# Nanobody designs against the GntR-family regulator YhcF

The target is YhcF, a GntR-family DNA-binding transcriptional regulator from Bacteroidota.

Target sequence, possibly a single domain: MEFQNGKSIFLQIADSITDKVVNGEFPAGKKIPSVRELAAEMGVNPNTIMRTYSELQAMNIIENQRGIGYFVNENAPKIILESKREEFFKQILPEFLKQAQLLGISATELKKHIEKIN

Starting nanobody, numbered sequentially along the chain: QVQLVESGGGLVQPGGSLRLSCAASGFDKDVLVMGWFRQDPGKEREFVAALLVSSSNAAYADSVKGRFTISRDNAKNTLYLQMNNPKPEDTAVYYCARGRRFFGVMDPENYDYWGQGTQVTVSS

This is the structural model for those sequences.
């Protein structure tokens, strides 16, 4: 996994995992990779994954089933989607629009790109 | 500008209860998360609980889970921490905080507004 500057590795890992929950790669009710497996897959220290899993568990996104592994909670996709949508409209979209205004990008130009979402 | 003011701290006996309040003033269109942290002198701030504002989904540190409850009264713009069955190790200054990210709720660095704190002392 490639990491971006200016954002903590912990947050980027959390975003990757939560995106996979929303897109169905990590289905609700199913087991996800162990801390060790995911750390190897992403090329990071296992303690970083353990910290990420600890936060996801505290937020009721995943549960540890002792001796078996971590599982996605049934309501996790709903919690994640609602929160990611709120973060998008409150943080990402306003900053995007602010940058577009600074660059002189018109609403007409933006509309052409937005139509590609479908 | 956002201002956060904690209240309700004080002395409590083990097995009792105490409710902390955090009154938020000012308009805050960017808030996503409200949280409680605590700190002993000479130590880093420790995560206690967080509440996602829109969904009311709550996160708790393992050390307080089942004993403390975070909640919010939207009409009063006030965050609460209900502390049931407190233990001597819960003694600390408690801080209310506001953040703008969905994840990272356990990391104090992700919060950009903080109250001045309220002391909670659990007698031994």
């Amino acid at each position: 996994m490639e990491f971006q500057n200016g954002k903590s590795i912990f947050l980027q890992i959390a975003d990757s995992i939560t995106d996979k929950v929303v897109n169905g790669e990590f289905p609700a009710g199913k087991k996800i990779p162990s801390v060790r497996e995911l750390a190897a897959e992403m090329g990071v220290n296992p303690n970083t994954i353990m910290r990420t899993y600890s936060e996801l568990q505290a937020m009721n996104i995943i549960e540890n089933q002792r001796g078996i592994g971590y599982f996605v909670n049934e309501n996790a996709p709903k919690i994640i989607l609602e929160s990611k949508r709120e973060e998008f409209f409150k943080q990402i979209l306003p900053e995007f629009l602010k940058q577009a205004q600074l660059l002189g990008i018109s609403a007409t130009e933006l509309k052409k790109h937005i139509e590609k979402i479908n | 500008q956002v201002q956060l003011v904690e209240s309700g701290g004080g002395l409590v006996q083990p097995g009792g209860s105490l409710r902390l309040s955090c009154a938020a003033s000012g308009f805050d269109k960017d808030v996503l998360v409200m949280g409680w942290f605590r700190q002993d002198p000479g130590k880093e701030r420790e995560f206690v609980a967080a509440l996602l504002v829109s969904s009311s989904n709550a996160a708790y540190a393992d050390s307080v889970k089942g004993r403390f409850t975070i909640s919010r009264d939207n009409a009063k713009n006030t965050l609460y921490l209900q502390m049931n069955n407190p233990k001597p190790e819960d003694t600390a200054v408690y801080y209310c905080a506001r953040g703008r990210r969905f994840f990272g709720v356990m990391d104090p660095e992700n919060y950009d507004y903080w109250g001045q704190g309220t002391q909670v002392t659990v007698s031994s």

All structures and binding effects described here are computed predictions, not measurements.

## 1. M34->Q

The binder's M34, in CDR1, has no steady contact with the target. The prediction for M34->Q is essentially no change from the starting design. Glutamine makes no steady contact either, which probably explains why a more polar side chain matters little. M34 stays.

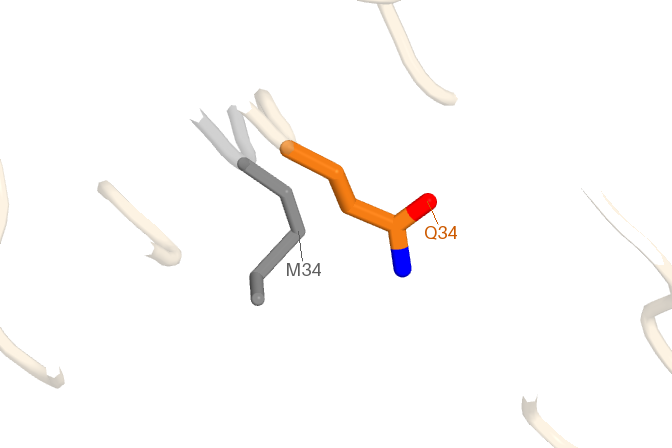
M34->Q, with no target residue close enough to draw; close-ups show the old side chain in gray, the new one in orange and target residues in blue. Throughout, dashed lines are the polar contacts of just the one model drawn; the text goes by what most predictions agree on, which may be fewer bonds.

## 2. F103->K

In CDR3, the binder's F103 rests against the target's A14, E55, L56 and M59. What F103->K does to predicted binding is weaken it severely. The model finds no reliable way to seat this variant on the target. Lysine might seem a match for E55, but a flexible, charged chain probably cannot replace a ring on this largely nonpolar patch. F103 stays.

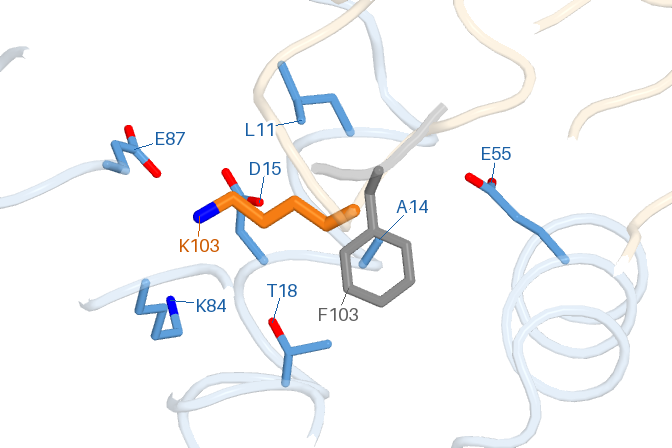
F103->K, with target residues including A14, D15 and E55.

## 3. L52->Y + N57->Q

Both positions are in the binder's CDR2. L52 grazes the target's M59 and S83, while N57 hydrogen-bonds to N60 and the M59 backbone and lies against I79. Where L52->Y + N57->Q is made, predicted affinity slips.

Y52 packs against M59, but Q57 only brushes M59 and N60, and the backbone hydrogen bond from the binder's A58 to the target's N60 disappears. Glutamine may be too long for the bonds asparagine makes, though the tyrosine could also be responsible. Neither change is kept.

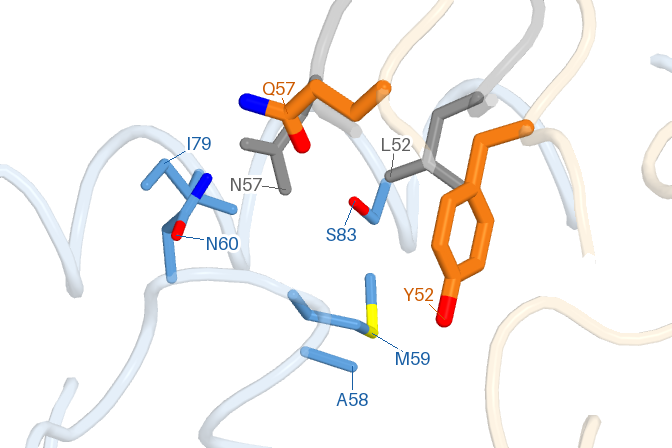
L52->Y + N57->Q, with target residues including M59, N60 and I79.

## 4. R101->K

The binder's R101, in CDR3, makes only glancing contact with the target's K7, L11 and E87. The modelled interaction between the target and the R101->K variant is largely unaffected. Lysine just skims the target's Q91, and the neighboring R100 now bonds to Q91 through its backbone instead of its side chain. Keeping the charge at a lightly engaged position seems to cost little. R101 stays.

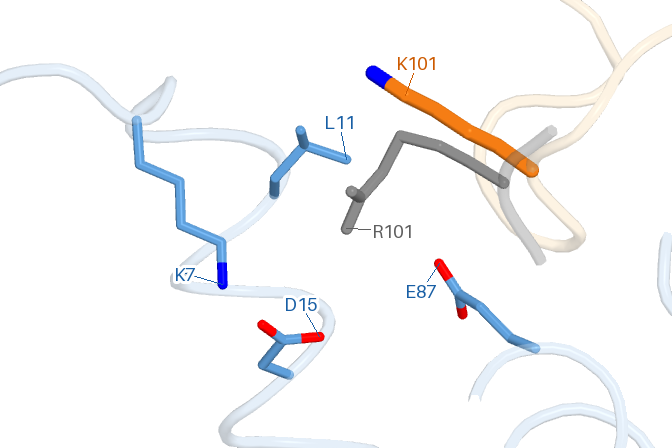
R101->K, with the target's K7, L11, D15 and E87.

## 5. R100->E + V105->D

In the binder's CDR3, R100 packs and hydrogen-bonds with the target's Q91. V105 touches the target's M59 and makes a backbone hydrogen bond to E55. For R100->E + V105->D, the prediction is a large regression from the best design so far.

No dependable bound structure emerges. Both changes add negative charge facing an acid-rich surface, and aspartate would put it near E55 in place of a nonpolar contact. Either could be the cause, and both are dropped.

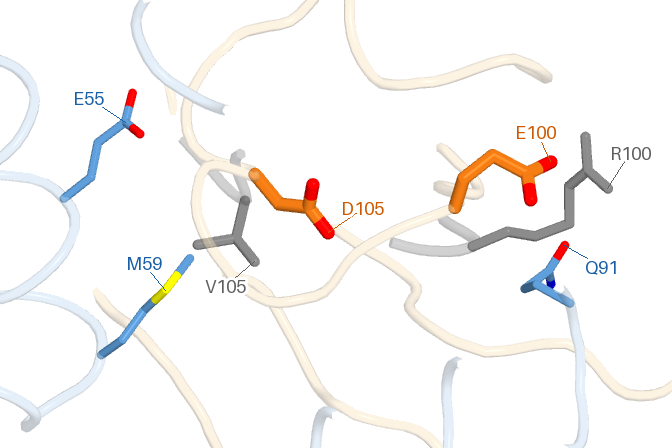
R100->E + V105->D, with the target's E55, M59 and Q91.

## 6. D30->A

The binder's D30, in CDR1, hydrogen-bonds to the target's Q91 through its backbone. D30->A leaves predicted binding about as it is. Alanine keeps the same bond, which suggests that the carboxylate contributes little. With no clear gain, D30 stays.

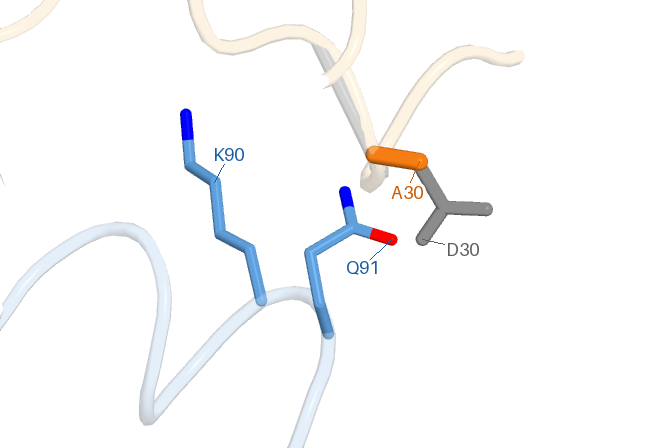
D30->A, with the target's K90 and Q91.

## 7. S55->N

In CDR2, the binder's S55 only just reaches the target's E82 and S83. With S55->N, computed affinity climbs. Asparagine hydrogen-bonds to E82 and to the backbone of the target's I79, while the binder's S54 gains a backbone bond to E86. The longer, neutral amide apparently spans a gap that serine cannot. This becomes the best design so far.

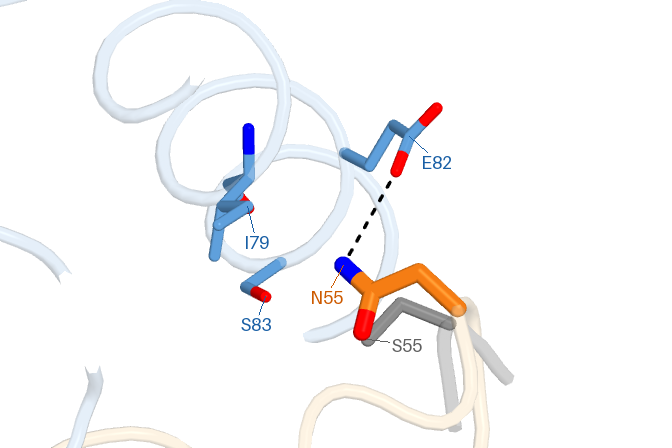
S55->N, with the target's I79, E82 and S83.

## 8. F102->D

The binder's F102, in CDR3, lies against the target's helix at S83, K84 and E87. The predicted interaction suffers badly with F102->D. Aspartate still touches S83 and E87, but its negative charge now sits close to that of E87, and the binder's F103 loses contact with the target's F10. Repulsion and the loss of a broad aromatic surface probably both count. F102 stays.

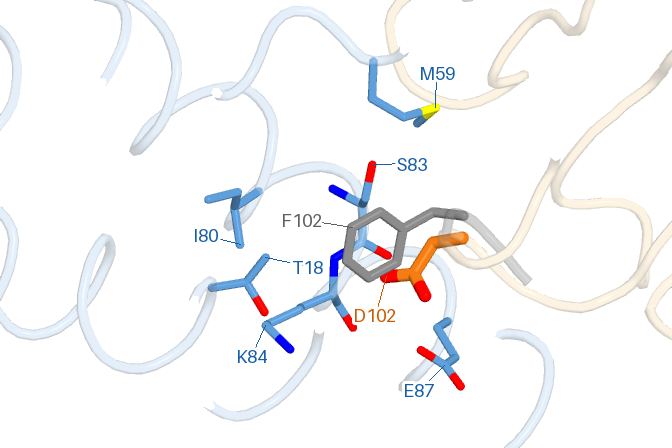
F102->D, with target residues including S83, K84 and E87.

## 9. D30->S

The binder's D30 still meets the target through its backbone bond to Q91. For D30->S, the prediction is no real change from the best design so far. Serine preserves that bond, as alanine does, so a small side chain seems sufficient. The binder's R100 trades its side-chain contacts with Q91 for a backbone bond, without evident cost. D30 stays.

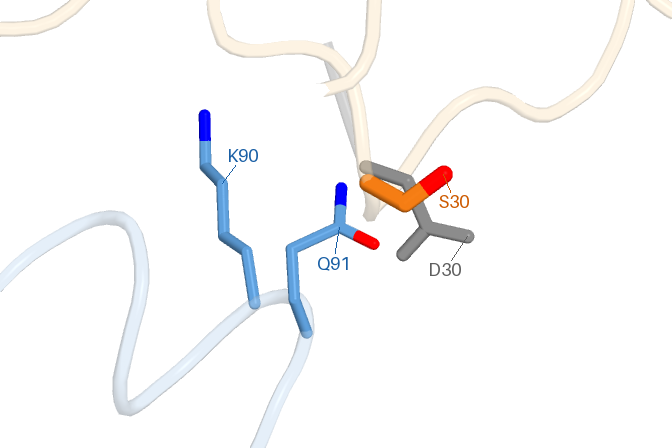
D30->S, with the target's K90 and Q91.

## 10. F103->Y

The binder's F103 now contacts the target's F10, A14, E55, L56 and M59. What F103->Y does to modelled binding is strengthen it. The ring settles against the target's L11, A14 and D15, with a hydrogen bond to D15. Elsewhere, the binder's S54 switches its hydrogen bonding from E86 to S83, and L32 exchanges contact with K90 for Q91.

Tyrosine keeps the aromatic surface that lysine lacks and adds a hydroxyl suited to an acidic partner, a likely source of the gain. Y103 joins N55 in the best design so far.

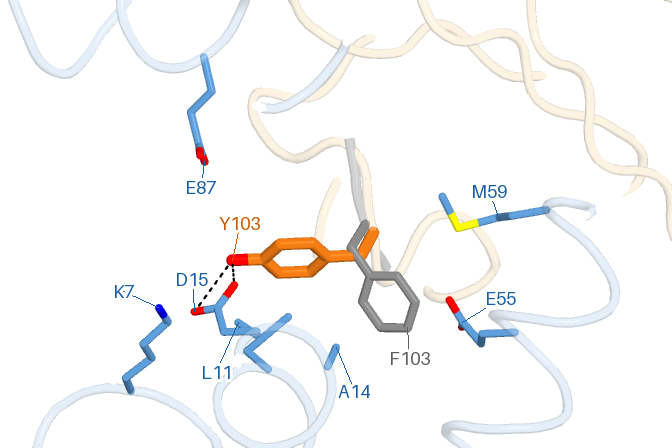
F103->Y, with target residues including L11, A14 and D15.

## 11. N110->S

The binder's N110, in CDR3, has a marginal contact with the target's L11. Where N110->S is made, expected affinity is roughly preserved. Serine touches L11 just as lightly, so the position seems too peripheral for this swap to matter. N110 stays.

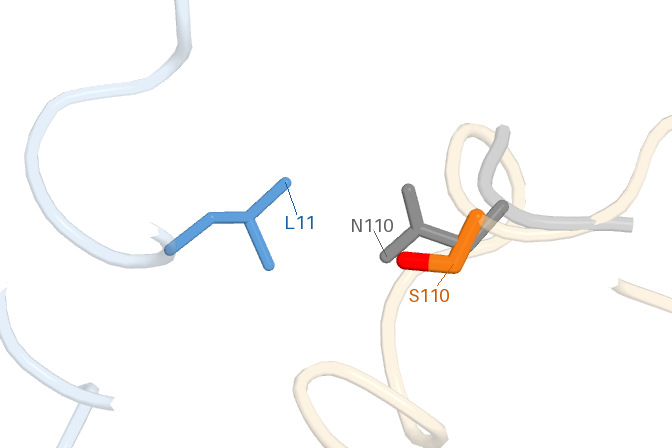
N110->S, with the target's L11.

## 12. N55->E

The binder's N55 hydrogen-bonds to the target's E82 and the I79 backbone. The modelled interaction between the target and the N55->E variant suffers. Glutamate holds no steady contact. Unlike an amide, its charged carboxylate cannot donate hydrogen bonds, and E82 probably repels it. N55 stays.

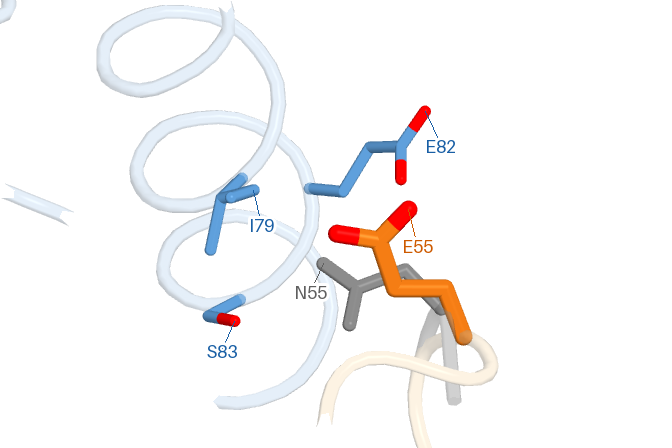
N55->E, with the target's I79, E82 and S83.

## 13. D30->Y

The binder's D30 now packs against the target's Q91 as well as bonding to it through the backbone. D30->Y is a predicted regression from the best design so far. Tyrosine keeps both contacts and adds packing against the target's K90, so the contacts do not explain the decline. Since alanine and serine are tolerated, bulk may be the problem. D30 stays.

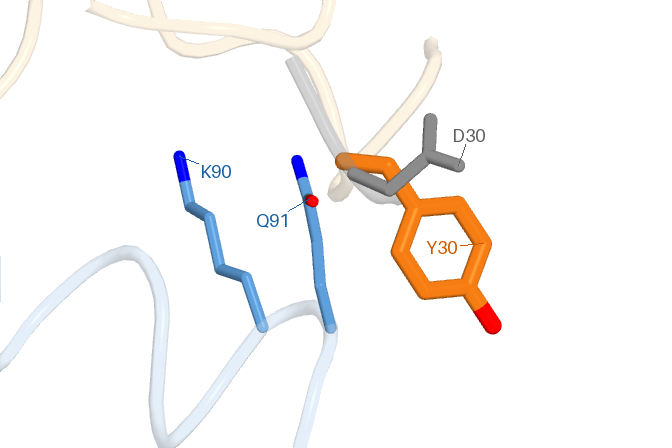
D30->Y, with the target's K90 and Q91.

## 14. S54->A + F102->W

In CDR2, the binder's S54 hydrogen-bonds to the target's S83 and touches E86. In CDR3, F102 rests on the target's S83, K84 and E87. Together, S54->A + F102->W strengthen predicted binding.

Tryptophan keeps the phenylalanine's contacts and extends to the target's T18, M59 and I80. Alanine still touches E86 but gives up the bond to S83, which the binder's N55 picks up. The larger ring may fill the space between the target's helices more completely, but neither change is tested alone, so the credit cannot be divided. Both enter the best design so far.

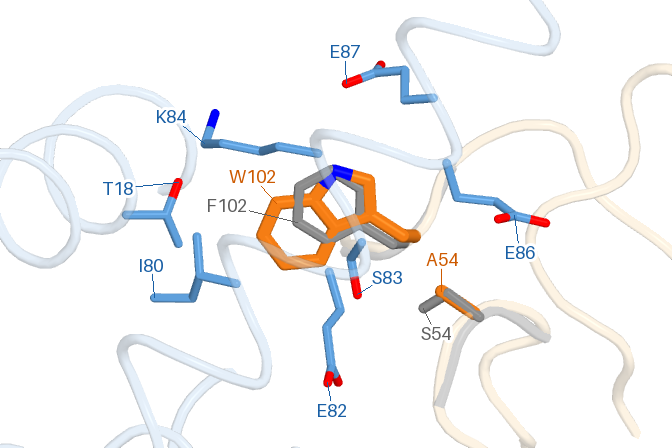
S54->A + F102->W, with target residues including T18, I80, S83 and E86.

## 15. N55->S

The binder's N55 now hydrogen-bonds to the target's E82, S83 and I79 backbone, and also packs against E82. When N55->S restores the original residue, predicted affinity slips. Serine merely grazes I79 and E82, and new contacts from the binder's V53 and A54 to the target's E86 do not compensate. With serine apparently too short and glutamate poorly matched in charge, N55 stays.

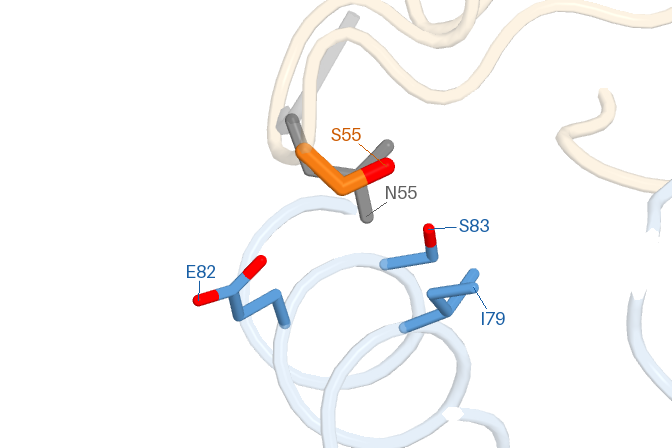
N55->S, with the target's I79, E82 and S83.

## 16. L32->D

In CDR1, the binder's L32 lies across the target's E86, E87 and Q91. The computed interaction suffers heavily with L32->D. Aspartate hydrogen-bonds to Q91 but brings a like charge close to E86, and the binder's D30 loses its backbone bond to Q91. Leucine probably suits this spot because it can cover the nonpolar stems of the glutamates without repelling their tips. L32 stays.

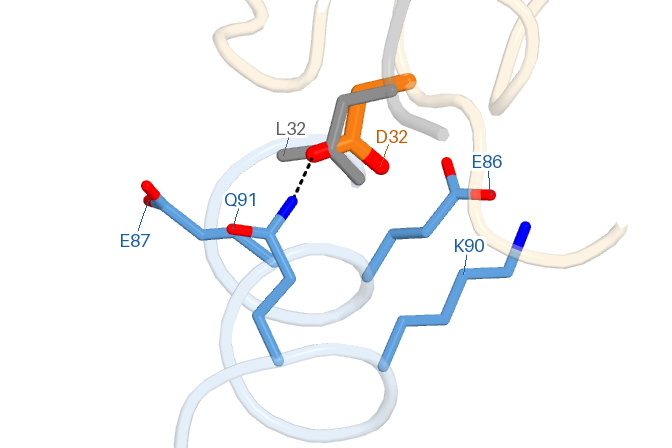
L32->D, with the target's E86, E87, K90 and Q91.

## The resulting sequence

The best overall is design 14, which carries S54->A + S55->N + F102->W + F103->Y. Its interface is modelled with confidence, and it is predicted to bind far better than the starting nanobody.

Final sequence: QVQLVESGGGLVQPGGSLRLSCAASGFDKDVLVMGWFRQDPGKEREFVAALLVANSNAAYADSVKGRFTISRDNAKNTLYLQMNNPKPEDTAVYYCARGRRWYGVMDPENYDYWGQGTQVTVSS

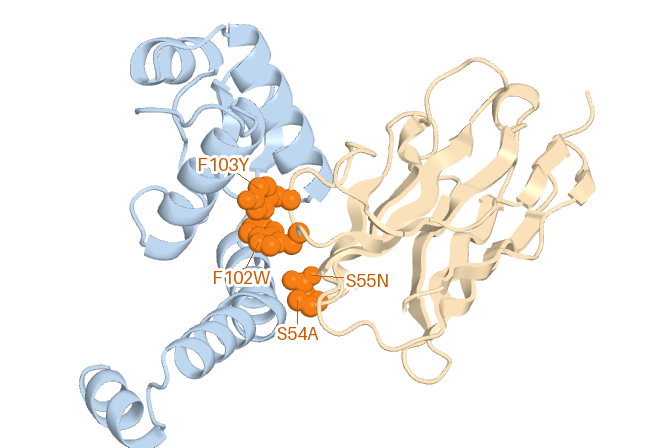
The whole final complex, with the target in pale blue, the binder in pale orange and the side chains that differ from the start as orange spheres.

## What this target wants from a binder

The predictions favor two aromatic residues in CDR3. Tryptophan at binder position 102, introduced together with A54, spans the target's T18, M59, I80, S83, K84 and E87. Tyrosine at 103 packs against L11 and hydrogen-bonds to D15. Further along, binder residues 104 to 106 hold the target's E55 through backbone bonds, and D107 forms a salt bridge with R51, though that pairing is not tested.

In CDR2, the models favor a neutral amide of asparagine's length at 55, facing the target's I79, E82 and S83. N57 looks worth keeping for its bonds to M59 and N60, although it is only changed as part of a pair. In CDR1, they favor nonpolar leucine at 32 over an acid. Binder positions 34, 101 and 110 tolerate the swaps tried, and 30 accepts small residues, all without predicted gain.

Above all, the predictions argue against new negative charge near the target's E82, E86 and E87, as at binder positions 55, 32 and 102, and against acids at 100 and 105 together. They also disfavor lysine in place of the ring at 103 and a bulky tyrosine at 30.